# Reading a minibinder interface on Natterin-3

This site on Natterin-3 poses a problem of mixed chemistry. Its strands present aromatic and aliphatic side chains among arginines and a glutamate, while its loops offer polar side chains and backbone groups. A binder has to cover the nonpolar surface without stranding charges or hydrogen-bonding groups away from both water and a partner.

The target sequence is: MAGYGWVPPSHCSGTFHWVPSNDGSVPPGAVQAGQDGDGGPLFVGRAFHQGDVIPCKVSVTHGCAYLPFGGQEVMSHNYEVLVSRHIAWQPSRDGEIPSDAIRIGQSSDGEPLYAGRVMHEGTFTPGKVHPSHKCLYIPYGGEEIRFTEYEIMILI

The starting design, a helical minibinder of 68 residues, is: RRRKIRRDAQGRPAYSDGEILIELSEFFYEVAEDPDYEEEFFELAAELGLSEKTTRNFLDLMEEDRAQ

In silico complex, binder last:
């Protein structure tokens, strides 16, 4: 059943790994972080955009990933999905990064970015924790929305 | 292990930002056990239009992932 482009043995040596995916697909073991407004599941991903590797929400029902950047919700059809059985969410605030947080990506300046999520309008939405900005940003409703209290993703 | 990349009619790399992530990630895992792999990684990234700074950021991220 191994498909074209699947290469788990060569990079699946730890407690988590990233799986290249596209068009809303998610692999087995993907980390679900929430739901969109229509009840569709949202998964933890990352995508490259203009020099940044950005934590994003992967929407199976919308067929893409959405990432927070530049005040906007940016769409990407190609992304990586986090796969792990060792993820937990813990309260955080003001860009604070616990020692067990996983670096997901970075800004173009090289600042590490982390995955977080927040309850907004009835569901959890995953996004990027930006330490120097002291917040979580989520891609929601076409916008990049800022929160100072949220949950941050950690490795357990 | 030089990869050939797609190009448009004007000879420019024909990759979206999202596709660049996938291309570099896949290449990294093909070559990461070769002690001299960094030169090839920077060559591919340059062909894809990335600056040396952005390429270093990618490489550092991939190495952190692998060290996990």
């Amino acid at each position: 059943m191994a498909g074209y482009g699947w290469v788990p043995p060569s990079h699946c040596s730890g407690t988590f790994h990233w799986v290249p995916s596209n068009d809303g697909s998610v692999p087995p073991g993907a980390v679900q972080a929430g739901q969109d407004g229509d009840g569709g599941p949202l998964f933890v991903g990352r995508a490259f955009h203009q020099g940044d590797v950005i934590p994003c929400k992967v929407s199976v029902t919308h067929g893409c990933a959405y990432l927070p950047f530049g005040g906007q919700e940016v769409m990407s059809h190609n992304y990586e999905v986090l796969v792990s059985r060792h993820i937990a969410w813990q309260p955080s605030r003001d860009g604070e990064i616990p020692s067990d947080a996983i670096r997901i990506g970075q800004s173009s300046d090289g600042e590490p970015l982390y995955a977080g999520r927040v309850m907004h309008e009835g569901t959890f939405t995953p996004g990027k924790v930006h330490p120097s900005h002291k917040c979580l940003y989520i891609p929601y409703g076409g916008e990049e929305i800022r929160f100072t209290e949220y949950e941050i993703m950690i490795l357990i | 292990r030089r990869r050939k990349i797609r190009r448009d009619a004007q000879g420019r790399p024909a990759y979206s930002d999202g596709e660049i992530l996938i291309e570099l990630s896949e290449f990294f895992y093909e070559v990461a056990e070769d002690p001299d792999y960094e030169e090839e990684f920077f060559e591919l990234a340059a062909e894809l239009g990335l600056s040396e700074k952005t390429t270093r950021n990618f490489l550092d991220l991939m190495e952190e992932d692998r060290a996990q």

All structures and changes in binding here come from computation, not experiment. Each mutant is made from the current lead, initially the starting design, and compared with it. Substitutions are carried forward only when a mutant becomes the new lead.

## Charged side chains on the binder

The first mutant is E33G, and the predicted verdict is neutral. Binder Glu33 lies in a loop and has no steady contact with the target, nor does the glycine that replaces it. Losing a charge and freeing the backbone apparently cost little here. The starting design remains the lead.

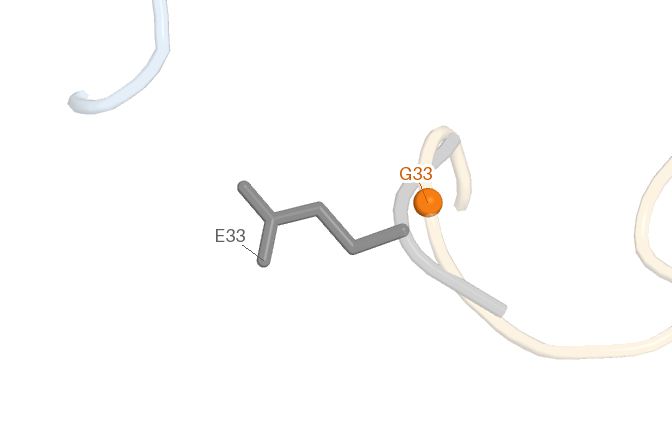
E33G, with the old side chain gray and the new residue orange; target residues, blue in the close-ups, are too distant to be drawn here. These views use one predicted model apiece and draw its polar contacts as dashes; the discussion ignores those that don't recur across predictions.

Relative to the current lead, R66N is predicted to bind about the same. Binder Arg66, on helix 3, only grazes target Ser13, and the shorter asparagine has no steady partner. The arginine probably contributes little, so there is little to lose by removing it.

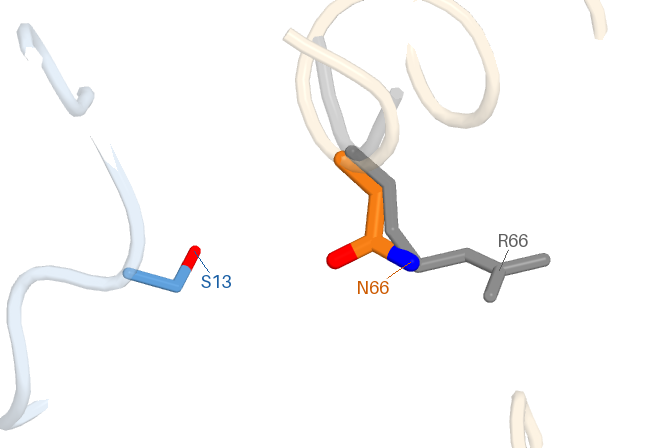
R66N on the binder, shown with target Ser13.

Here K53Y lowers predicted binding. Binder Lys53, also on helix 3, rests against target Asp109. Tyrosine keeps that contact and adds a hydrogen bond to the aspartate's backbone, but it removes a positive charge beside an acidic residue. That lost attraction may outweigh the new bond, since a hydrogen bond at an interface largely replaces one already made with water.

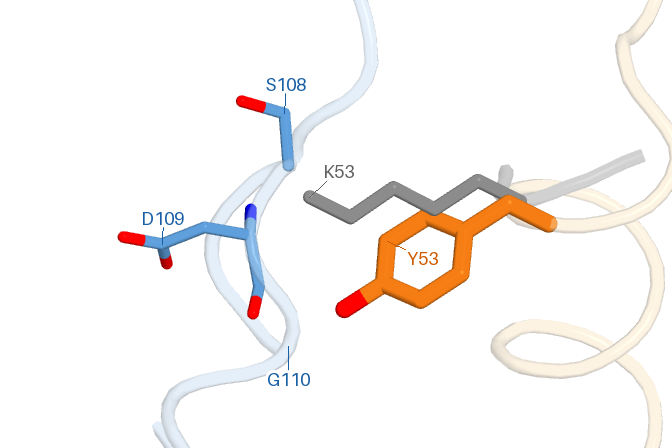
K53Y beside target Ser108, Asp109 and Gly110.

## Nonpolar contacts and the binder's tail

With I22Q, computed binding comes out weaker than for the current lead. Binder Ile22, on helix 1, lies against target Pro20 and Tyr79. Glutamine contacts target Pro20 and Asn78 and hydrogen-bonds to target Asn22 and the backbones of Ser21 and Tyr79, while binder Glu19 settles against Asn78. Despite these polar additions, the proline and tyrosine rings seem better served by a compact hydrocarbon, which sheds water more cheaply than an amide.

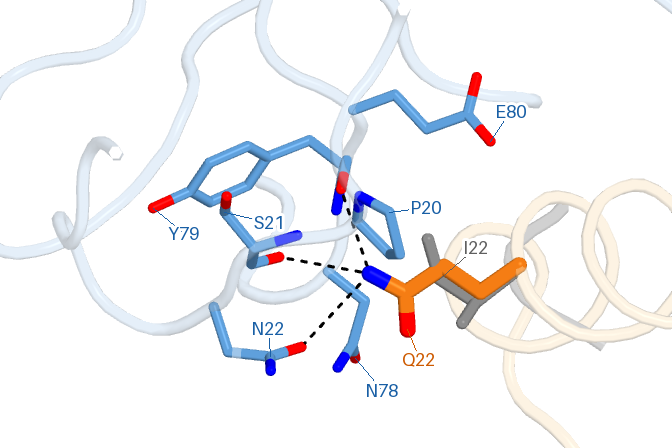
I22Q among target Pro20, Ser21, Asn22, Asn78 and Tyr79.

Introducing F58Y into the binder sharply lowers its predicted affinity. Binder Phe58, on helix 3, meets target Phe48 and Val53, whereas tyrosine keeps only Val53. New contacts from binder Leu21 to target Phe48 and from binder Ile22 to target Asn78 do not compensate. The only chemical addition is a hydroxyl, which probably finds too little room or no polar partner in this nonpolar patch.

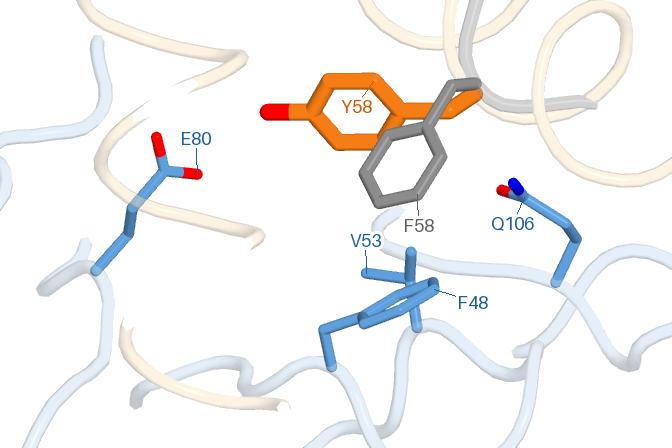
F58Y with target Phe48, Val53, Glu80 and Gln106.

In the E19S+Q68Y mutant, the binder's modelled hold on the target is much weaker. Binder position 19, on helix 1, brushes target Asn78 before and after. At the binder's tail, Gln68 hydrogen-bonds to target Thr15 and leans on Phe16; tyrosine gives up the bond and lies against target Phe16, Ile102 and Leu155. The lost bond or the lost glutamate charge could be responsible, and this pair cannot separate them.

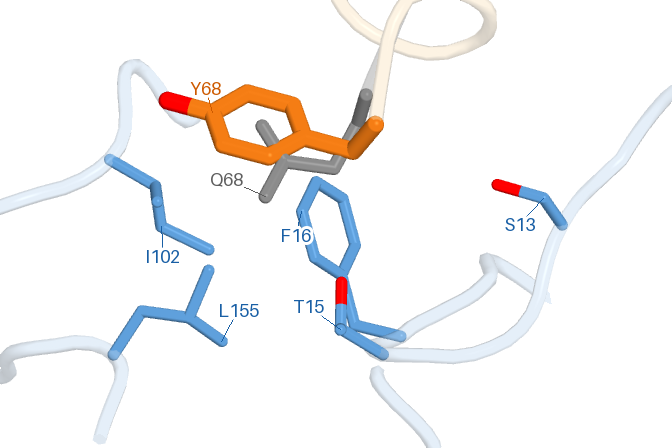
Q68Y near target Thr15, Phe16, Ile102 and Leu155.

## The target's Gln50 and His11 loops

For D17E+T54N, the predicted verdict is a large loss. Binder Asp17, on helix 1, contacts target Phe48 and His49 and hydrogen-bonds to the Gln50 backbone. Glutamate keeps all this and adds a bond to His49. On helix 3, however, binder Thr54 sits against Phe48, while asparagine only skims target Phe48, Gly51 and Ser108. Binder Ile20 also loses Phe48, and binder Lys53 trades its Asp109 contact for a bond to the Ser108 backbone. Poorer coverage of Phe48 is a plausible cause, though neither substitution is isolated.

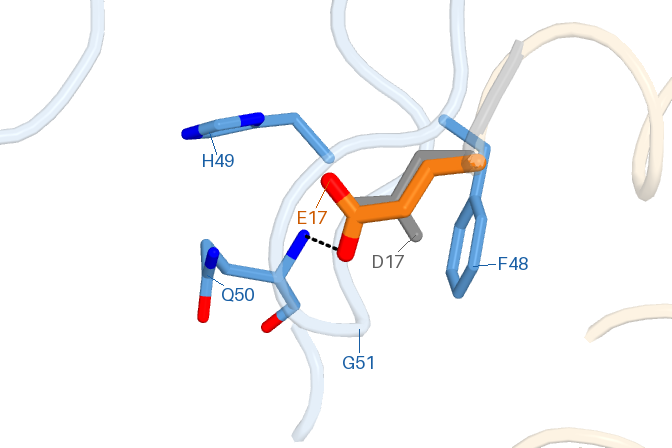
D17E beside target Phe48, His49, Gln50 and Gly51.

Relative to the current lead, D17Q is expected to bind worse. Glutamine retains the contacts of binder Asp17, rests against target Gln50 as well, and adds a hydrogen bond to target His49. The contacts alone do not explain the loss. Aspartate's negative charge or shorter reach may matter.

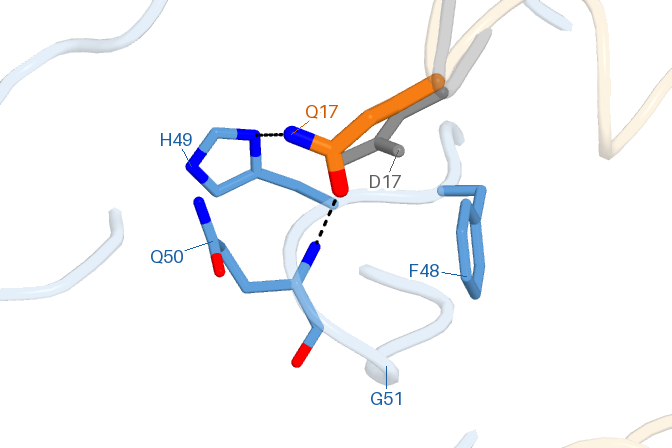
D17Q with the target segment from Phe48 to Gly51.

Here D17W+Y29H lowers computed binding. Tryptophan lies along target Phe48, His49 and Gln50 but lacks the aspartate's bond to the backbone. Farther along helix 1, binder Tyr29 touches target His11, whereas histidine finds no steady partner. Binder Leu21 and Ile22 pick up target Phe48 and Asn78, respectively, apparently without making up the difference. Either substitution could carry the cost.

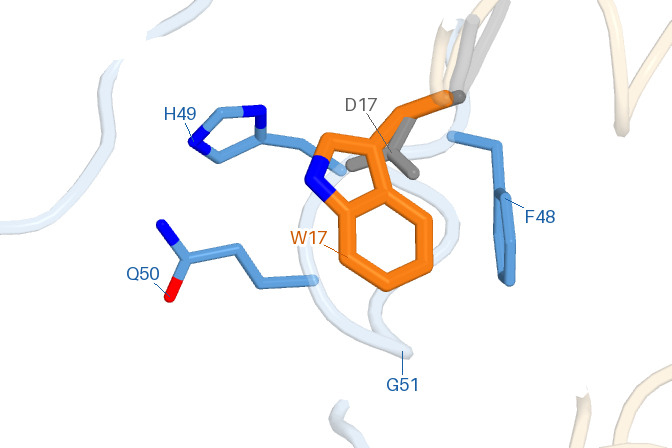
D17W alongside target Phe48, His49, Gln50 and Gly51.

With V31I+R66Y, predicted binding comes out stronger than for the current lead. Binder position 31, on helix 1, makes no steady target contact as valine or isoleucine. At binder position 66, arginine's glancing touch on target Ser13 gives way to a tyrosine that rests against target Pro9 and His11 and bonds to His11 through its own backbone. Aromatic rings pair well with proline and histidine, making Tyr66 the likelier contributor, although Ile31 could help within the binder. This mutant becomes the lead, and both substitutions carry forward.

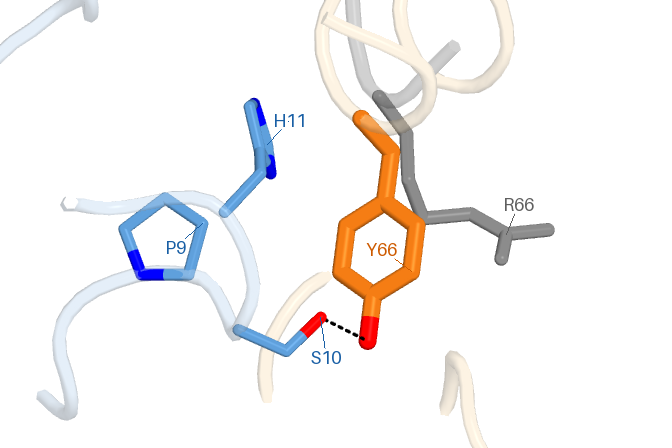
R66Y with target Pro9, Ser10 and His11.

Introducing D17Y+E19Y into the new lead greatly lowers its predicted affinity. In the lead, binder Asp17 engages target Phe48, His49 and the Gln50 backbone, and binder Glu19 lightly touches target Asn78. The mutant cannot be placed reliably on the target, so there are no new contacts to interpret. Exchanging two acids for bulky rings may upset both shape and charge.

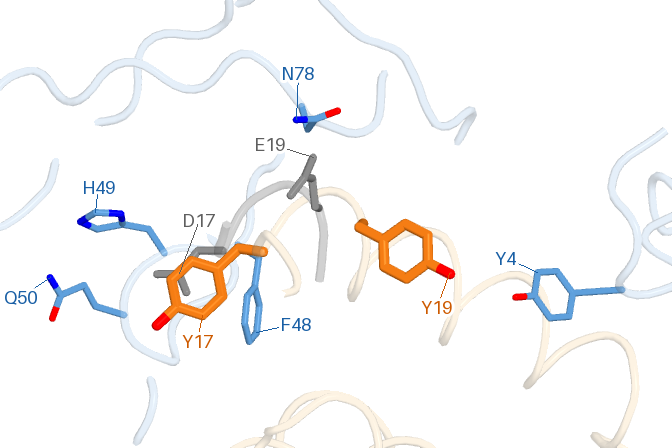
D17Y+E19Y with target Tyr4, Phe48, His49, Gln50 and Asn78.

In the D17N+Y29T mutant, the binder's computed hold is far weaker. Asparagine stays against target Phe48 and His49 but loses the bond to the Gln50 backbone. Binder Tyr29, which in this lead rests on target Pro9, becomes a threonine with no steady contact, while binder Leu21 gains target Arg46. Asparagine is nearly aspartate's size, which hints that charge matters at position 17, but the loss at position 29 clouds that reading.

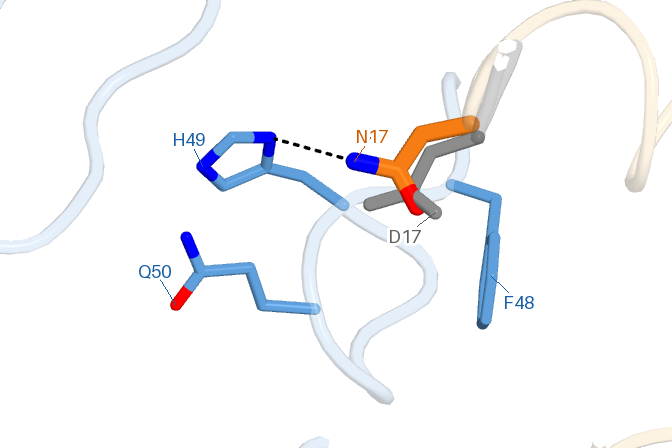
D17N next to target Phe48, His49 and Gln50.

## Along the faces of helices 1 and 3

For F58V, the predicted verdict is neutral, and the lead stands. Where binder Phe58 presses against target Phe48 and Val53, valine only skims those residues and Gln106. Elsewhere, binder Glu19 meets target Asn78, binder Leu21 meets target Arg46, and binder Lys53 forms a salt bridge with target Asp109, perhaps offsetting the looser fit. Taken with F58Y, this suggests that the position tolerates a smaller nonpolar group better than an added hydroxyl.

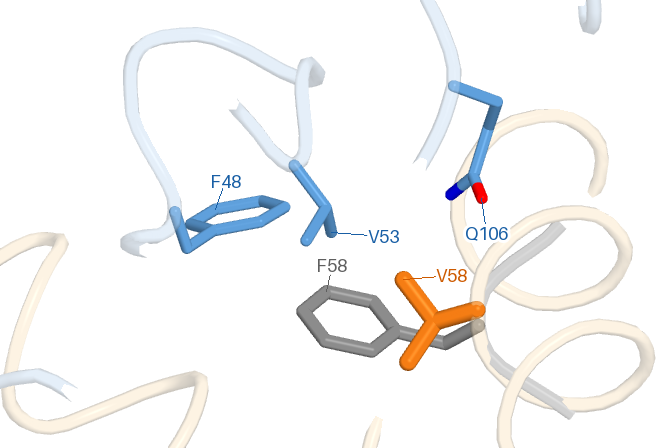
F58V with target Phe48, Val53 and Gln106.

Relative to the current lead, I22Y is predicted to bind far worse. Tyrosine keeps binder Ile22's contact with target Pro20 but loses Tyr79, and a new salt bridge from binder Lys53 to target Asp109 does not rescue it. Both glutamine and tyrosine give up the packing against Tyr79, so this spot seems to suit a compact nonpolar side chain over a longer one with a polar tip.

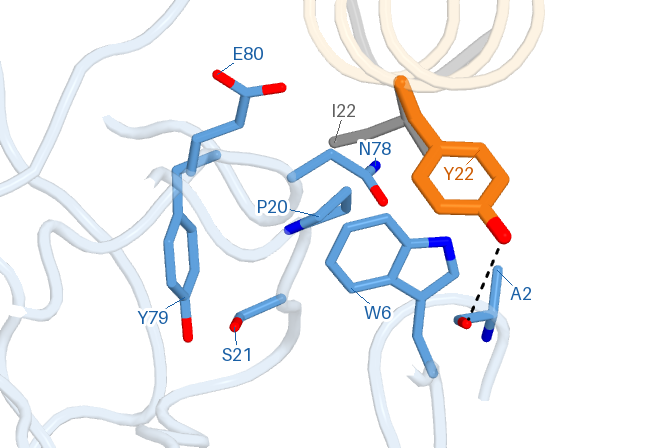
I22Y among target Trp6, Pro20, Ser21, Asn78 and Tyr79.

Here E19K+K53V lowers modelled binding. Binder Lys19 makes fuller contact with target Asn78 than glutamate does, and binder Leu21 gains target Arg46. Valine at binder position 53, however, loses target Asp109 and only brushes Ser108. As with K53Y, removing the positive charge near Asp109 is a reasonable explanation, though the charge reversal at position 19 may contribute.

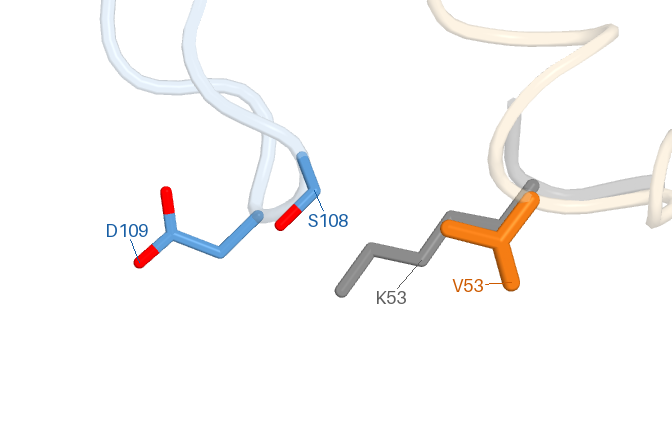
K53V beside target Ser108 and Asp109.

With Y29I, predicted binding comes out about equal to that of the current lead. Binder Tyr29 lies against target Pro9, and isoleucine meets His11 instead. An aromatic ring seems dispensable here, perhaps because another hydrophobic side chain can still reach the same target loop. The lead keeps its tyrosine.

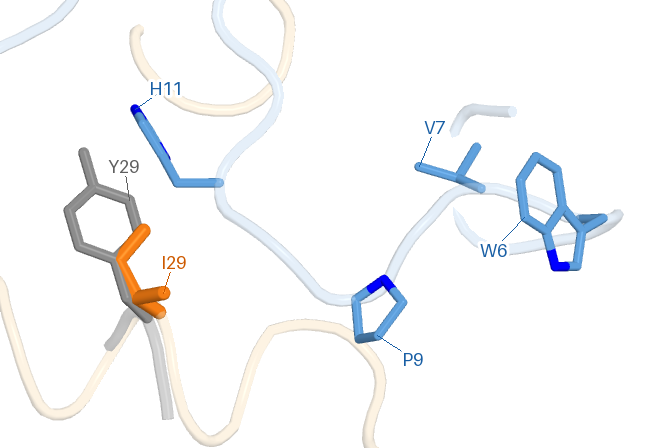
Y29I with target Trp6, Val7, Pro9 and His11.

Introducing L21F+Y29W leaves the binder's expected affinity about where it is. Binder Leu21, on helix 1, contacts target Ala47, Tyr79 and Glu80; phenylalanine drops Tyr79 and adds Arg46, Phe48 and Val53. Binder Trp29 keeps target Pro9 and adds Cys12, while binder Glu33 now touches and hydrogen-bonds to target His11. The wider contact brings no evident benefit, possibly because fitting the larger rings has its own cost. Neither substitution is kept.

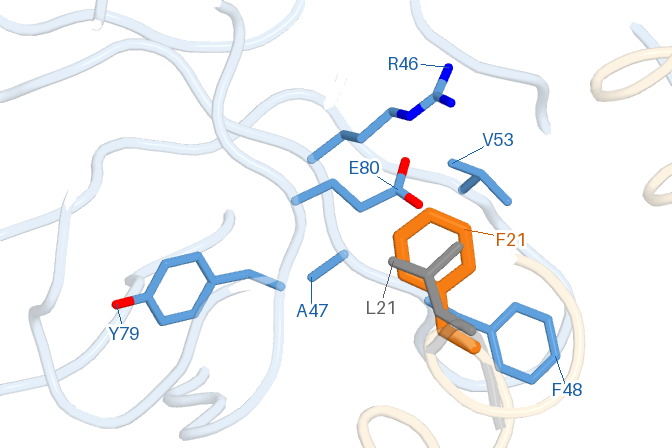
L21F among target Arg46, Ala47, Phe48, Val53, Tyr79 and Glu80.

## Helix 3 near target Arg46

In the M62F mutant, the binder's predicted hold on the target is stronger. Binder position 62 only grazes target Arg46 with either side chain, so its own contacts do not explain the gain. Elsewhere, binder Leu21 gains Arg46 and binder Lys53 bonds to the backbone of target Asp109. The more rigid phenylalanine may help indirectly by adjusting how the binder's helices sit together. M62F joins V31I+R66Y in the new lead.

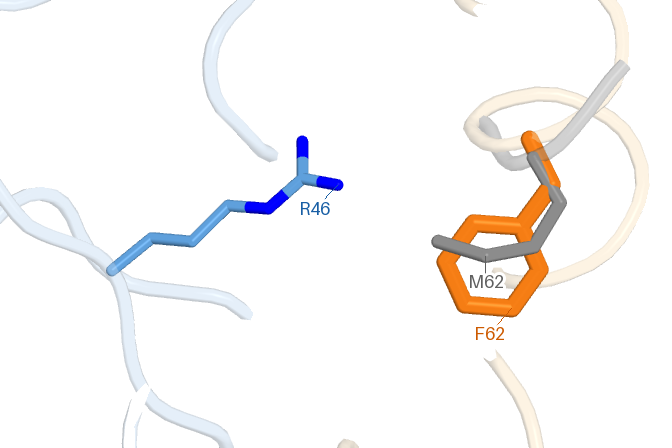
M62F on the binder, shown with target Arg46.

For F58V+D65W, the predicted verdict is a large loss. Binder Val58 keeps target Phe48 but loses Val53. Binder Asp65 forms a salt bridge with target Arg46, which tryptophan abandons to lie against target Phe16, His17 and Trp18. Binder Leu21 gains Phe48, but binder Lys53 loses its bond to the Asp109 backbone and binder Glu64 no longer rests against target Arg103. Since F58V alone is neutral in the previous lead, the broken salt bridge is the main suspect, although valine might behave differently with Phe62 present.

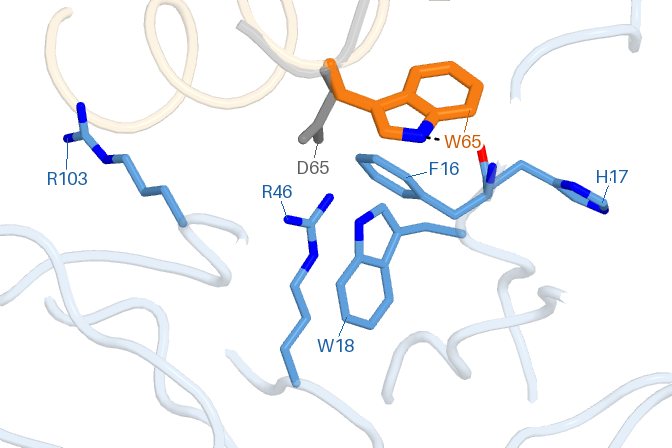
D65W with target Phe16, His17, Trp18, Arg46 and Arg103.

## The interface as a whole

The best design overall carries V31I+M62F+R66Y. It is predicted to bind far better than the starting design, and its interface is modelled with confidence.

Its sequence is: RRRKIRRDAQGRPAYSDGEILIELSEFFYEIAEDPDYEEEFFELAAELGLSEKTTRNFLDLFEEDYAQ

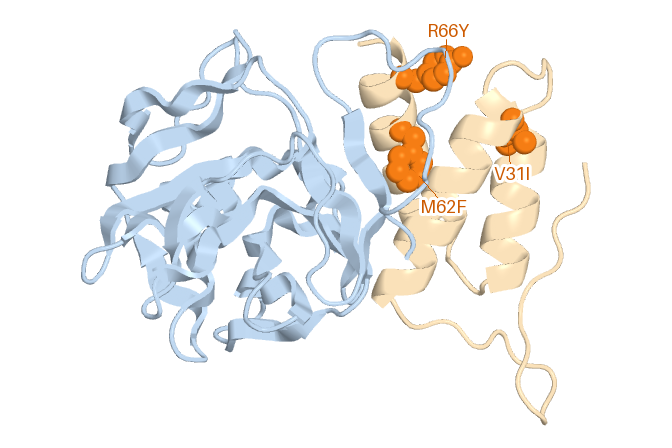
The final complex, with the target pale blue, the binder pale orange and the side chains changed by V31I+M62F+R66Y as orange spheres.

The predictions favor a binder that covers target Phe48 and Val53 with closely fitting, largely nonpolar side chains. Binder Ile20, Leu50, Thr54 and Phe58 gather around Phe48, Phe58 and Leu61 cover Val53, and Leu21 lies against target Arg46, Ala47 and Glu80. Binder position 58 appears to need a nonpolar group, and position 22 a compact one such as isoleucine against target Pro20 and Tyr79.

Around this patch, they favor binder Asp17 at the target's Gln50 backbone, binder Lys53 beside target Asp109, and binder Asp65 paired with target Arg46. Binder Glu64, Ser25 and Asn57 make polar links to target Arg103, Glu80 and Ser108, respectively, though no mutant tests them. The gains come with phenylalanine at binder position 62 and with tyrosine at 66, against target His11, the latter introduced together with Ile31. Binder positions 29 and 33 allow some variation.

The predictions argue against tyrosine at binder position 58, long polar-tipped side chains at 22, and replacing Asp17 or Lys53. On the less direct evidence of paired substitutions, they also favor leaving binder Thr54, Asp65 and Gln68 alone. On this target, extra contacts seem a poor trade for a well-placed charge or a snug nonpolar fit.